# Reshaping a nanobody against an antibiotic biosynthesis monooxygenase

An arginine on a strand near the target's C-terminus meets the starting nanobody in three ways: through a salt bridge, a backbone hydrogen bond and side-chain packing. The target is an antibiotic biosynthesis monooxygenase from an Actinomycetota bacterium, and the site spans its strands and helices. Nothing here is measured; all structures and effects on binding are predicted.

Target sequence: MAYFVFVRFKVRPGTINSFLPELEKAAKSTRTEVGCLQYEYAIDAADENAVILFEKYVDLAAFEVHRSMDYLKSFRSAVSELFDGEPLIIRGAQ

Starting nanobody: QVQLVESGGGLVQPGGSLRLSCAASGSISSLSERGWYRQAPGKQRELVAHIFNPDRIYYADSVKGRFTISRDNAKNTVYLQMNSLKPEDTAVYYCNEEKIRMAGNFIIGTWGDDSWGQGTQVTVSS

Predicted structure:
Amino acid sequence: MAYFVFVRFKVRPGTINSFLPELEKAAKSTRTEVGCLQYEYAIDAADENAVILFEKYVDLAAFEVHRSMDYLKSFRSAVSELFDGEPLIIRGAQ
Amino acid sequence: QVQLVESGGGLVQPGGSLRLSCAASGSISSLSERGWYRQAPGKQRELVAHIFNPDRIYYADSVKGRFTISRDNAKNTVYLQMNSLKPEDTAVYYCNEEKIRMAGNFIIGTWGDDSWGQGTQVTVSS
């Protein structure tokens, strides 16, 4: 069963240009994972300080491999101070 | 923050059984998914089992039918009963707690690190 993840990041005004390069680094690494089928993000059409992210993995095990990667730990470390509230994270399988 | 302590690991022969325990203390919530992960030398950590409530349990394919996860909310403790153990089950086993909510079939998770125990060694060897 494919595993889906949706994330909405909200960042403090003036920090989007610090956030997006870090997200792109994480995205490039994530797309190299054999179990990652999609990893796409965009600025929220309704909020210039929000970024929506869609992820798709072959299954839950593949998502758990993704969650264990050091580059995600690095990403979290680099961007956590930029957030305006905690990100929304919704995930599950079909 | 939650503090998690694993116990019950050890050396066992193939076909044997062990029961792991994970006691939680600190800022404990019943709105949490509790789980067991394992990591063998040179391998990525993998999810073994997790439980939110008796109707919401996951097992990795490699352990289905052999392992049983259970949860005692009164003791804030999660158990992993491991039967028919194989050499391939040799690893450090970590317990985990993630605060979540359910939205239908989806999990609403939290950003940041889950709570993790220190690990307990399980060795299956003749």

Numbering is sequential along each chain, without an antibody scheme. The binder's third complementarity-determining region (CDR3) pairs its backbone with target Ile89 and with that arginine, Arg91. Binder Glu98 bridges target Arg67 and Arg91, while binder Trp111 lies among target Phe9, Phe75 and Phe83. The best design at each stage is called the incumbent.

## Isoleucine in place of Glu33, serine in place of Gly109

Following these substitutions, the complex is predicted to be more stable, and both are kept. Ser109 preserves glycine's backbone hydrogen bond to target Ile89, and position 33, in CDR1, makes no steady contact before or after. Binder Thr110 gains contacts with target Glu86 and Pro87, although binder Asp113 loses its salt bridge to target Arg76. Serine may steady the loop, but neither substitution is tested alone.

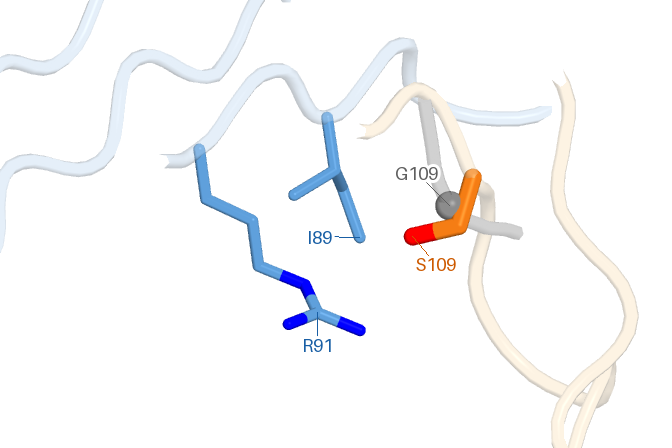
Serine in place of Gly109 near target Ile89 and Arg91, with the old residue gray, the new orange and the target's blue. In every panel, a dashed line is a polar contact in that particular model; some don't hold up in repeat predictions, and the text doesn't count them.

## Aspartate in place of Asn105, isoleucine in place of Asp114

This variant is predicted to bind more strongly than the incumbent, and replaces it. Asp114's salt bridge with target Arg67 gives way to a glancing contact, position 105 has no steady partner, and binder Thr110 loses its hydrogen bond to target Pro87. The contacts do not explain the gain.

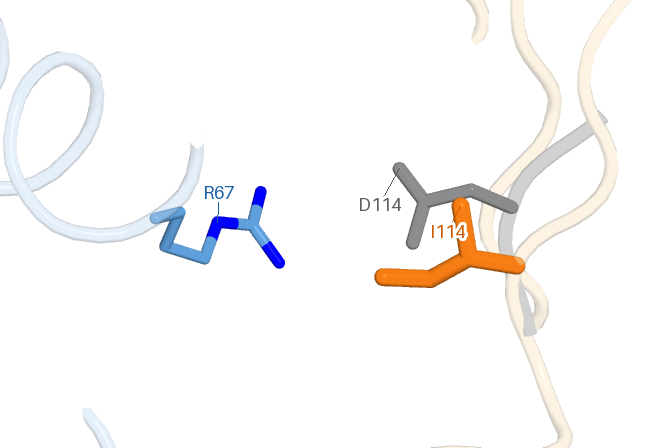
Isoleucine in place of Asp114, beside target Arg67.

## Threonine in place of Phe106, isoleucine in place of Thr110

With this pair, the binder's modelled hold loosens greatly, and the incumbent stays. Phe106 rests against target Ile90 and Gly92, whereas the smaller threonine only grazes Ile90. Isoleucine at 110 lacks a hydroxyl and loses the hydrogen bond to target Glu86. Binder Ile107 also releases target Arg91, and new contacts elsewhere in CDR3 apparently fail to compensate.

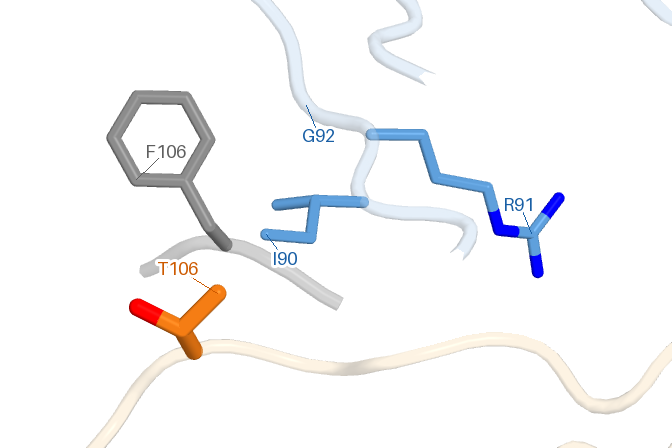
Threonine in place of Phe106, with target Ile90, Arg91 and Gly92.

## Tryptophan in place of Glu98, glutamine in place of Ile107

On this prediction, the two substitutions would make binding much weaker, and neither is kept. In the incumbent, Glu98 pairs with two target arginines and Ile107 lies against one of them, Arg91. The variant cannot be placed reliably, so its contacts are unknown. Losing the negative charge is a plausible cause, though glutamine may contribute.

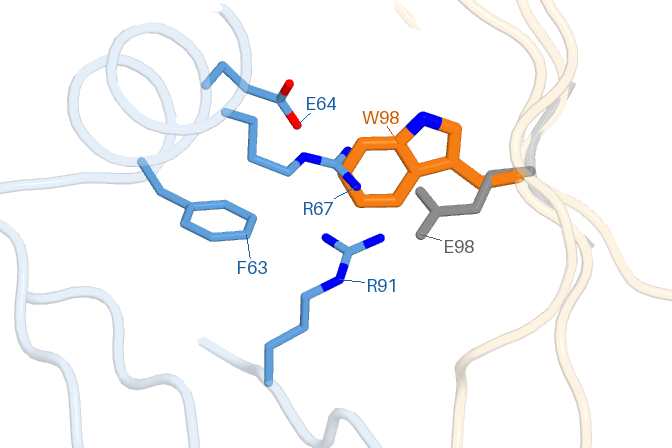
Tryptophan in place of Glu98, overlaid on the incumbent's pose with target Phe63, Glu64, Arg67 and Arg91.

## Phenylalanine in place of Arg101

Carrying Phe101, the binder forms a weaker predicted interaction than the incumbent, so arginine stays. Arg101 only brushes target Leu88, and phenylalanine finds no steady partner. So small a change in contact leaves the loss unexplained.

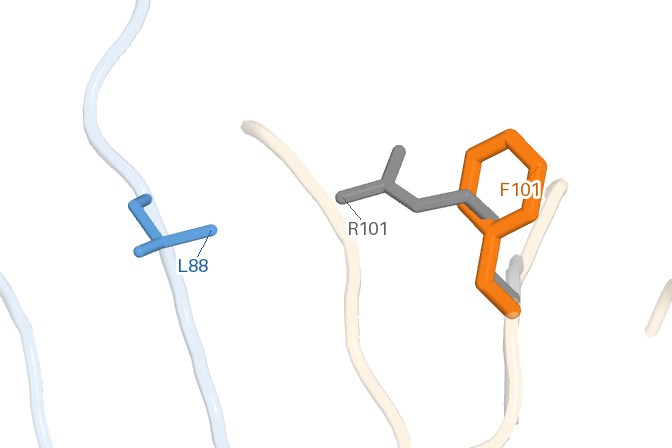
Phenylalanine in place of Arg101, near target Leu88.

## Lysine in place of Tyr58, alanine in place of Gly112

The computed outcome against the incumbent is a large loss, and the pair is dropped. Tyr58, in CDR2, lays its ring on target Leu60, a helix residue that lysine scarcely touches. Ala112 packs against target Glu86 but lacks glycine's backbone hydrogen bond to it. Either the lost hydrophobic contact or the altered loop could be responsible.

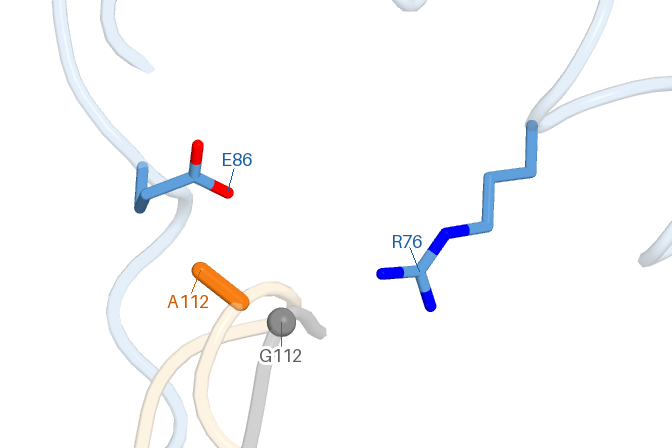
Alanine in place of Gly112, with target Arg76 and Glu86.

## Tyrosine in place of Glu98, aspartate in place of Ser109

Following these substitutions, the modelled complex is far less stable, and the incumbent stands. No dependable pose emerges. Tyrosine cannot reproduce Glu98's salt bridges, and aspartate brings a charge to a position that pairs with hydrophobic target Ile89. Both are plausible penalties.

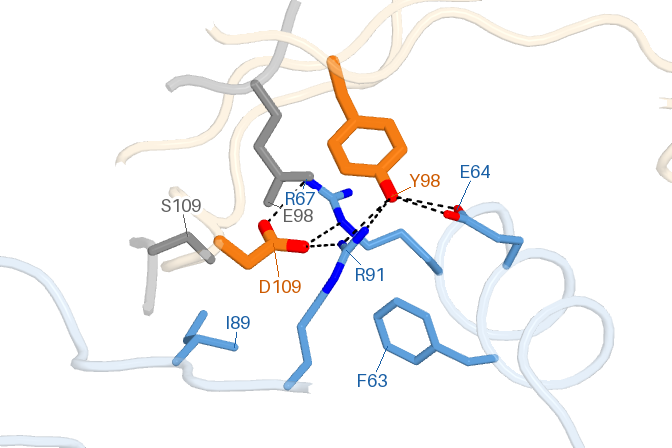
Tyrosine in place of Glu98 and aspartate in place of Ser109, with target Arg67, Ile89 and Arg91.

## Isoleucine in place of Phe52

The Ile52 variant is expected to bind more strongly, and becomes the incumbent. Neither side chain at this CDR2 position steadily touches the target. Binder Gln44 gains a hydrogen bond to target Ser68, while binder Gly112 loses its bond to target Glu86. The benefit is presumably indirect.

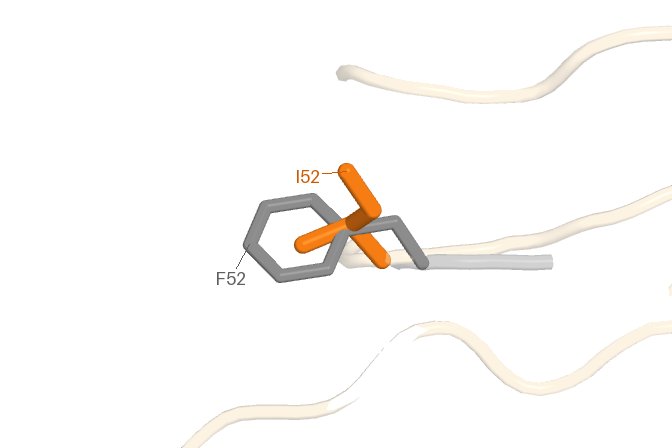
Isoleucine in place of Phe52, with no target residue near enough to draw.

## Tyrosine in place of Glu98, lysine in place of Ile107

With these substitutions, the predicted hold loosens sharply, and both are discarded. The variant's placement is uncertain, but the pair removes an acid and adds a base near target Arg91, which suggests an electrostatic penalty.

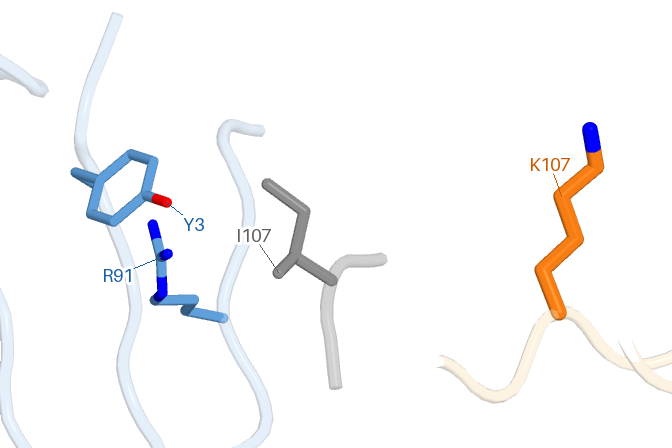
Lysine in place of Ile107, overlaid on the incumbent's pose with target Tyr3 and Arg91.

## Alanine in place of Ser109

On this prediction, alanine would leave binding about the same, and serine stays. Both make the backbone hydrogen bond to target Ile89, so the serine hydroxyl appears dispensable.

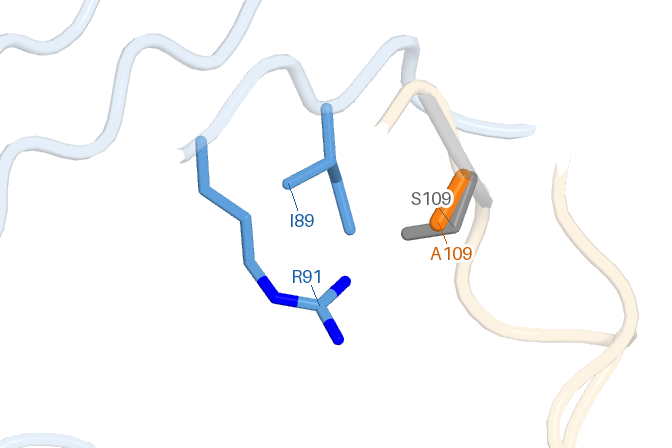
Alanine in place of Ser109, with target Ile89 and Arg91.

## Glutamine in place of Ile107, aspartate in place of Trp111

Carrying this pair, the binder is predicted to interact far more weakly than the incumbent, which is retained. Trp111 fills a largely hydrophobic pocket formed by target Phe9, Phe75, Arg76, Val79, Phe83 and Pro87. A small carboxylate probably suits it poorly, and glutamine may disturb packing on target Arg91. Without a trustworthy pose, neither idea can be checked.

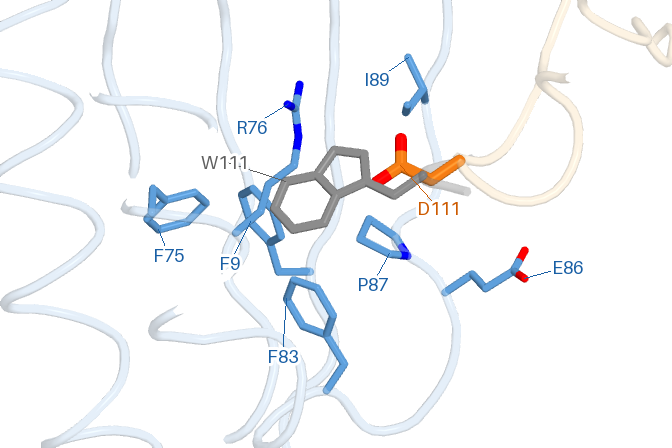
Aspartate in place of Trp111, among target Phe9, Phe75, Arg76 and Phe83.

## Phenylalanine in place of Tyr58, leucine in place of Phe106

Against the incumbent, the predicted outcome is a wash, and the pair is not adopted. Phe58 still covers target Leu60, suggesting that the ring matters more than the hydroxyl. Leu106 keeps contact with target Ile90 but not Gly92, and binder Trp111 adds a backbone hydrogen bond to target Arg76.

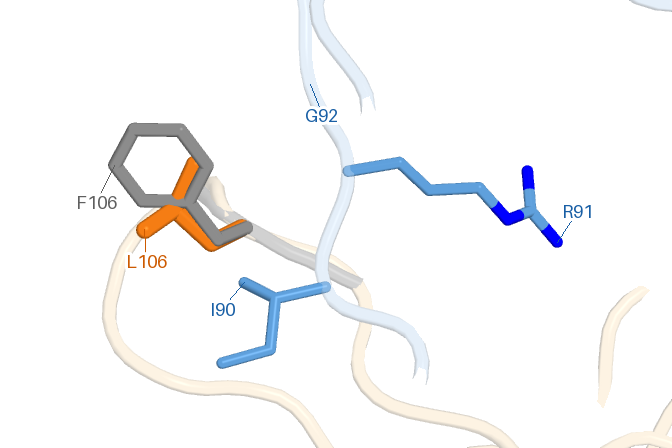
Leucine in place of Phe106, with target Ile90, Arg91 and Gly92.

## Arginine in place of Trp111

Following this substitution, the computed complex is less stable, so tryptophan stays. Arginine forms a salt bridge with target Glu86, but gives up all three pocket phenylalanines and puts positive charge beside target Arg76. One ion pair apparently cannot repay these costs.

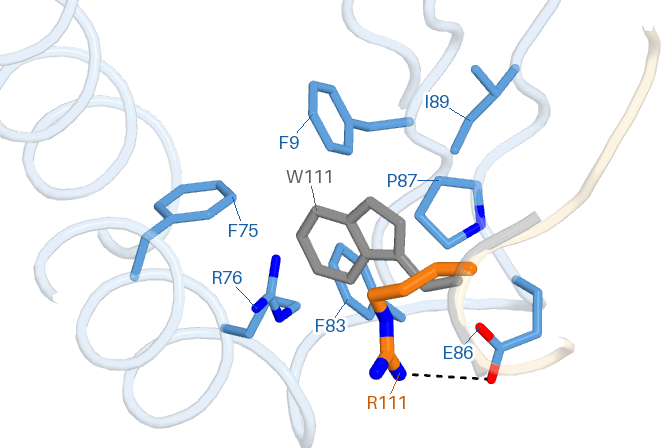
Arginine in place of Trp111, with target Phe9, Phe75, Arg76, Phe83 and Glu86.

## Glutamine in place of Ile33, leucine in place of Trp111

This variant is predicted to bind less strongly than the incumbent, and is set aside. Leucine packs against target Arg76, Phe83, Pro87 and Ile89 but misses Phe9, Phe75 and Val79, suggesting that it is too small. However, Gln33, which skims target Arg67 and Arg91, may share responsibility, and binder Gln44 loses its bond to target Ser68.

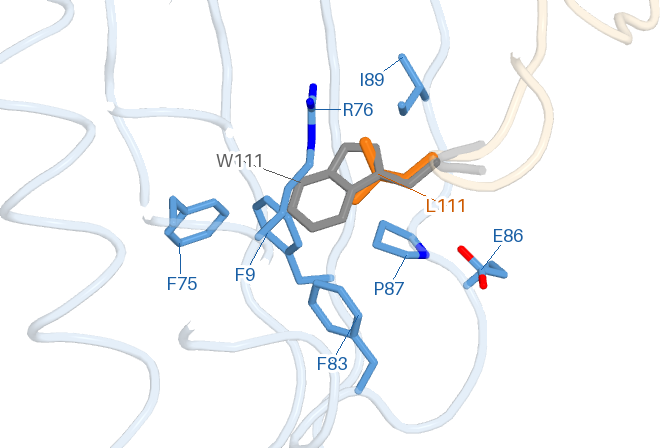
Leucine in place of Trp111, among target Phe9, Phe75, Phe83 and Ile89.

## Leucine in place of both Met102 and Phe106

With the two leucines, the modelled hold tightens, and both are carried forward. Position 102 has no steady target contact in either form. Leu106 retains target Ile90 while losing Gly92, and binder Ile108 now joins it against Ile90. Leu106 gives no gain alongside Phe58, so Leu102 or the combination may matter, but neither is isolated.

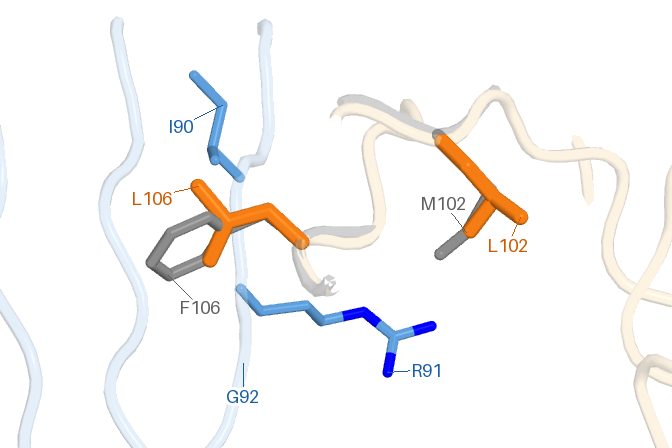
Leucine in place of Met102 and Phe106, with target Ile90, Arg91 and Gly92.

## Glycine in place of Ser30, serine in place of Asn53

On this prediction, the pair would make essentially no difference to binding, and the incumbent remains. Consistent with this, neither position steadily contacts the target before or after.

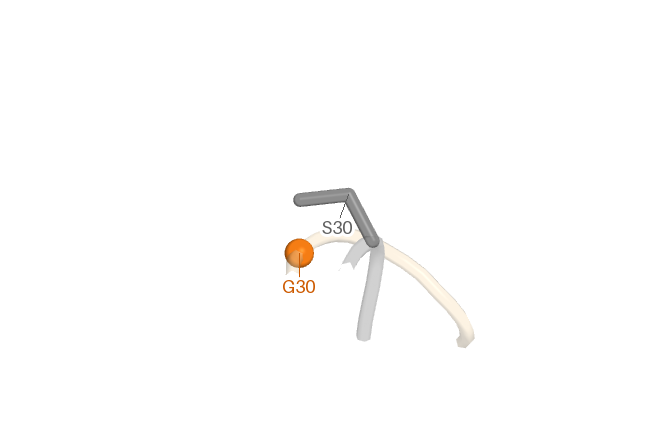
Glycine in place of Ser30, with no target residue near enough to draw.

## The resulting design

The best design overall carries Ile33, Ile52, Leu102, Asp105, Leu106, Ser109 and Ile114, and its predicted binding is far better than that of the starting nanobody.

Final sequence: QVQLVESGGGLVQPGGSLRLSCAASGSISSLSIRGWYRQAPGKQRELVAHIINPDRIYYADSVKGRFTISRDNAKNTVYLQMNSLKPEDTAVYYCNEEKIRLAGDLIISTWGDISWGQGTQVTVSS

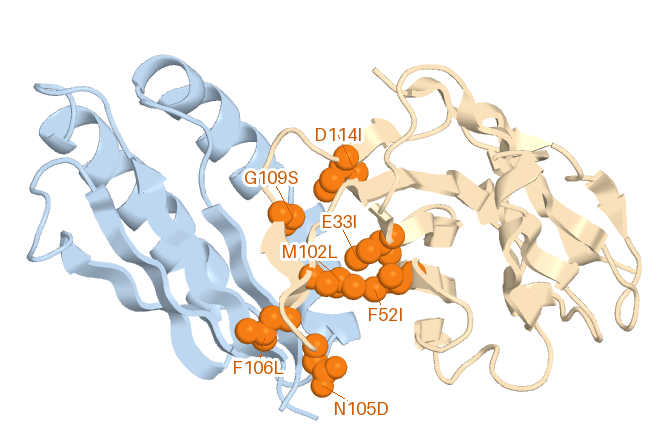
The whole final complex, with the target pale blue, the binder pale orange and the substituted side chains as orange spheres.

## What this target wants from a binder

The predictions favor a CDR3 whose backbone pairs with target Arg91 and Ile89, using isoleucine at binder position 107 and serine or alanine at 109. They favor tryptophan at 111 for the phenylalanine-lined pocket, and glutamate at 98 for target Arg67 and Arg91, although positions 98 and 107 are never changed alone.

Around this core, the favored binder has leucine or phenylalanine at 106 and isoleucine at 108 against target Ile90, and an aromatic ring at 58 against target Leu60. Its Thr110 and Gly112 hydrogen-bond to target Glu86, while its framework Tyr37, Gln44 and Leu47, never varied, engage the target's helical surface.

The predictions argue against arginine at binder position 111 and phenylalanine at 101. With less certainty, because the substitutions come in pairs, they also disfavor smaller residues at 111, aromatics at 98, polar residues at 106 or 107, and lysine at 58 or aspartate at 109.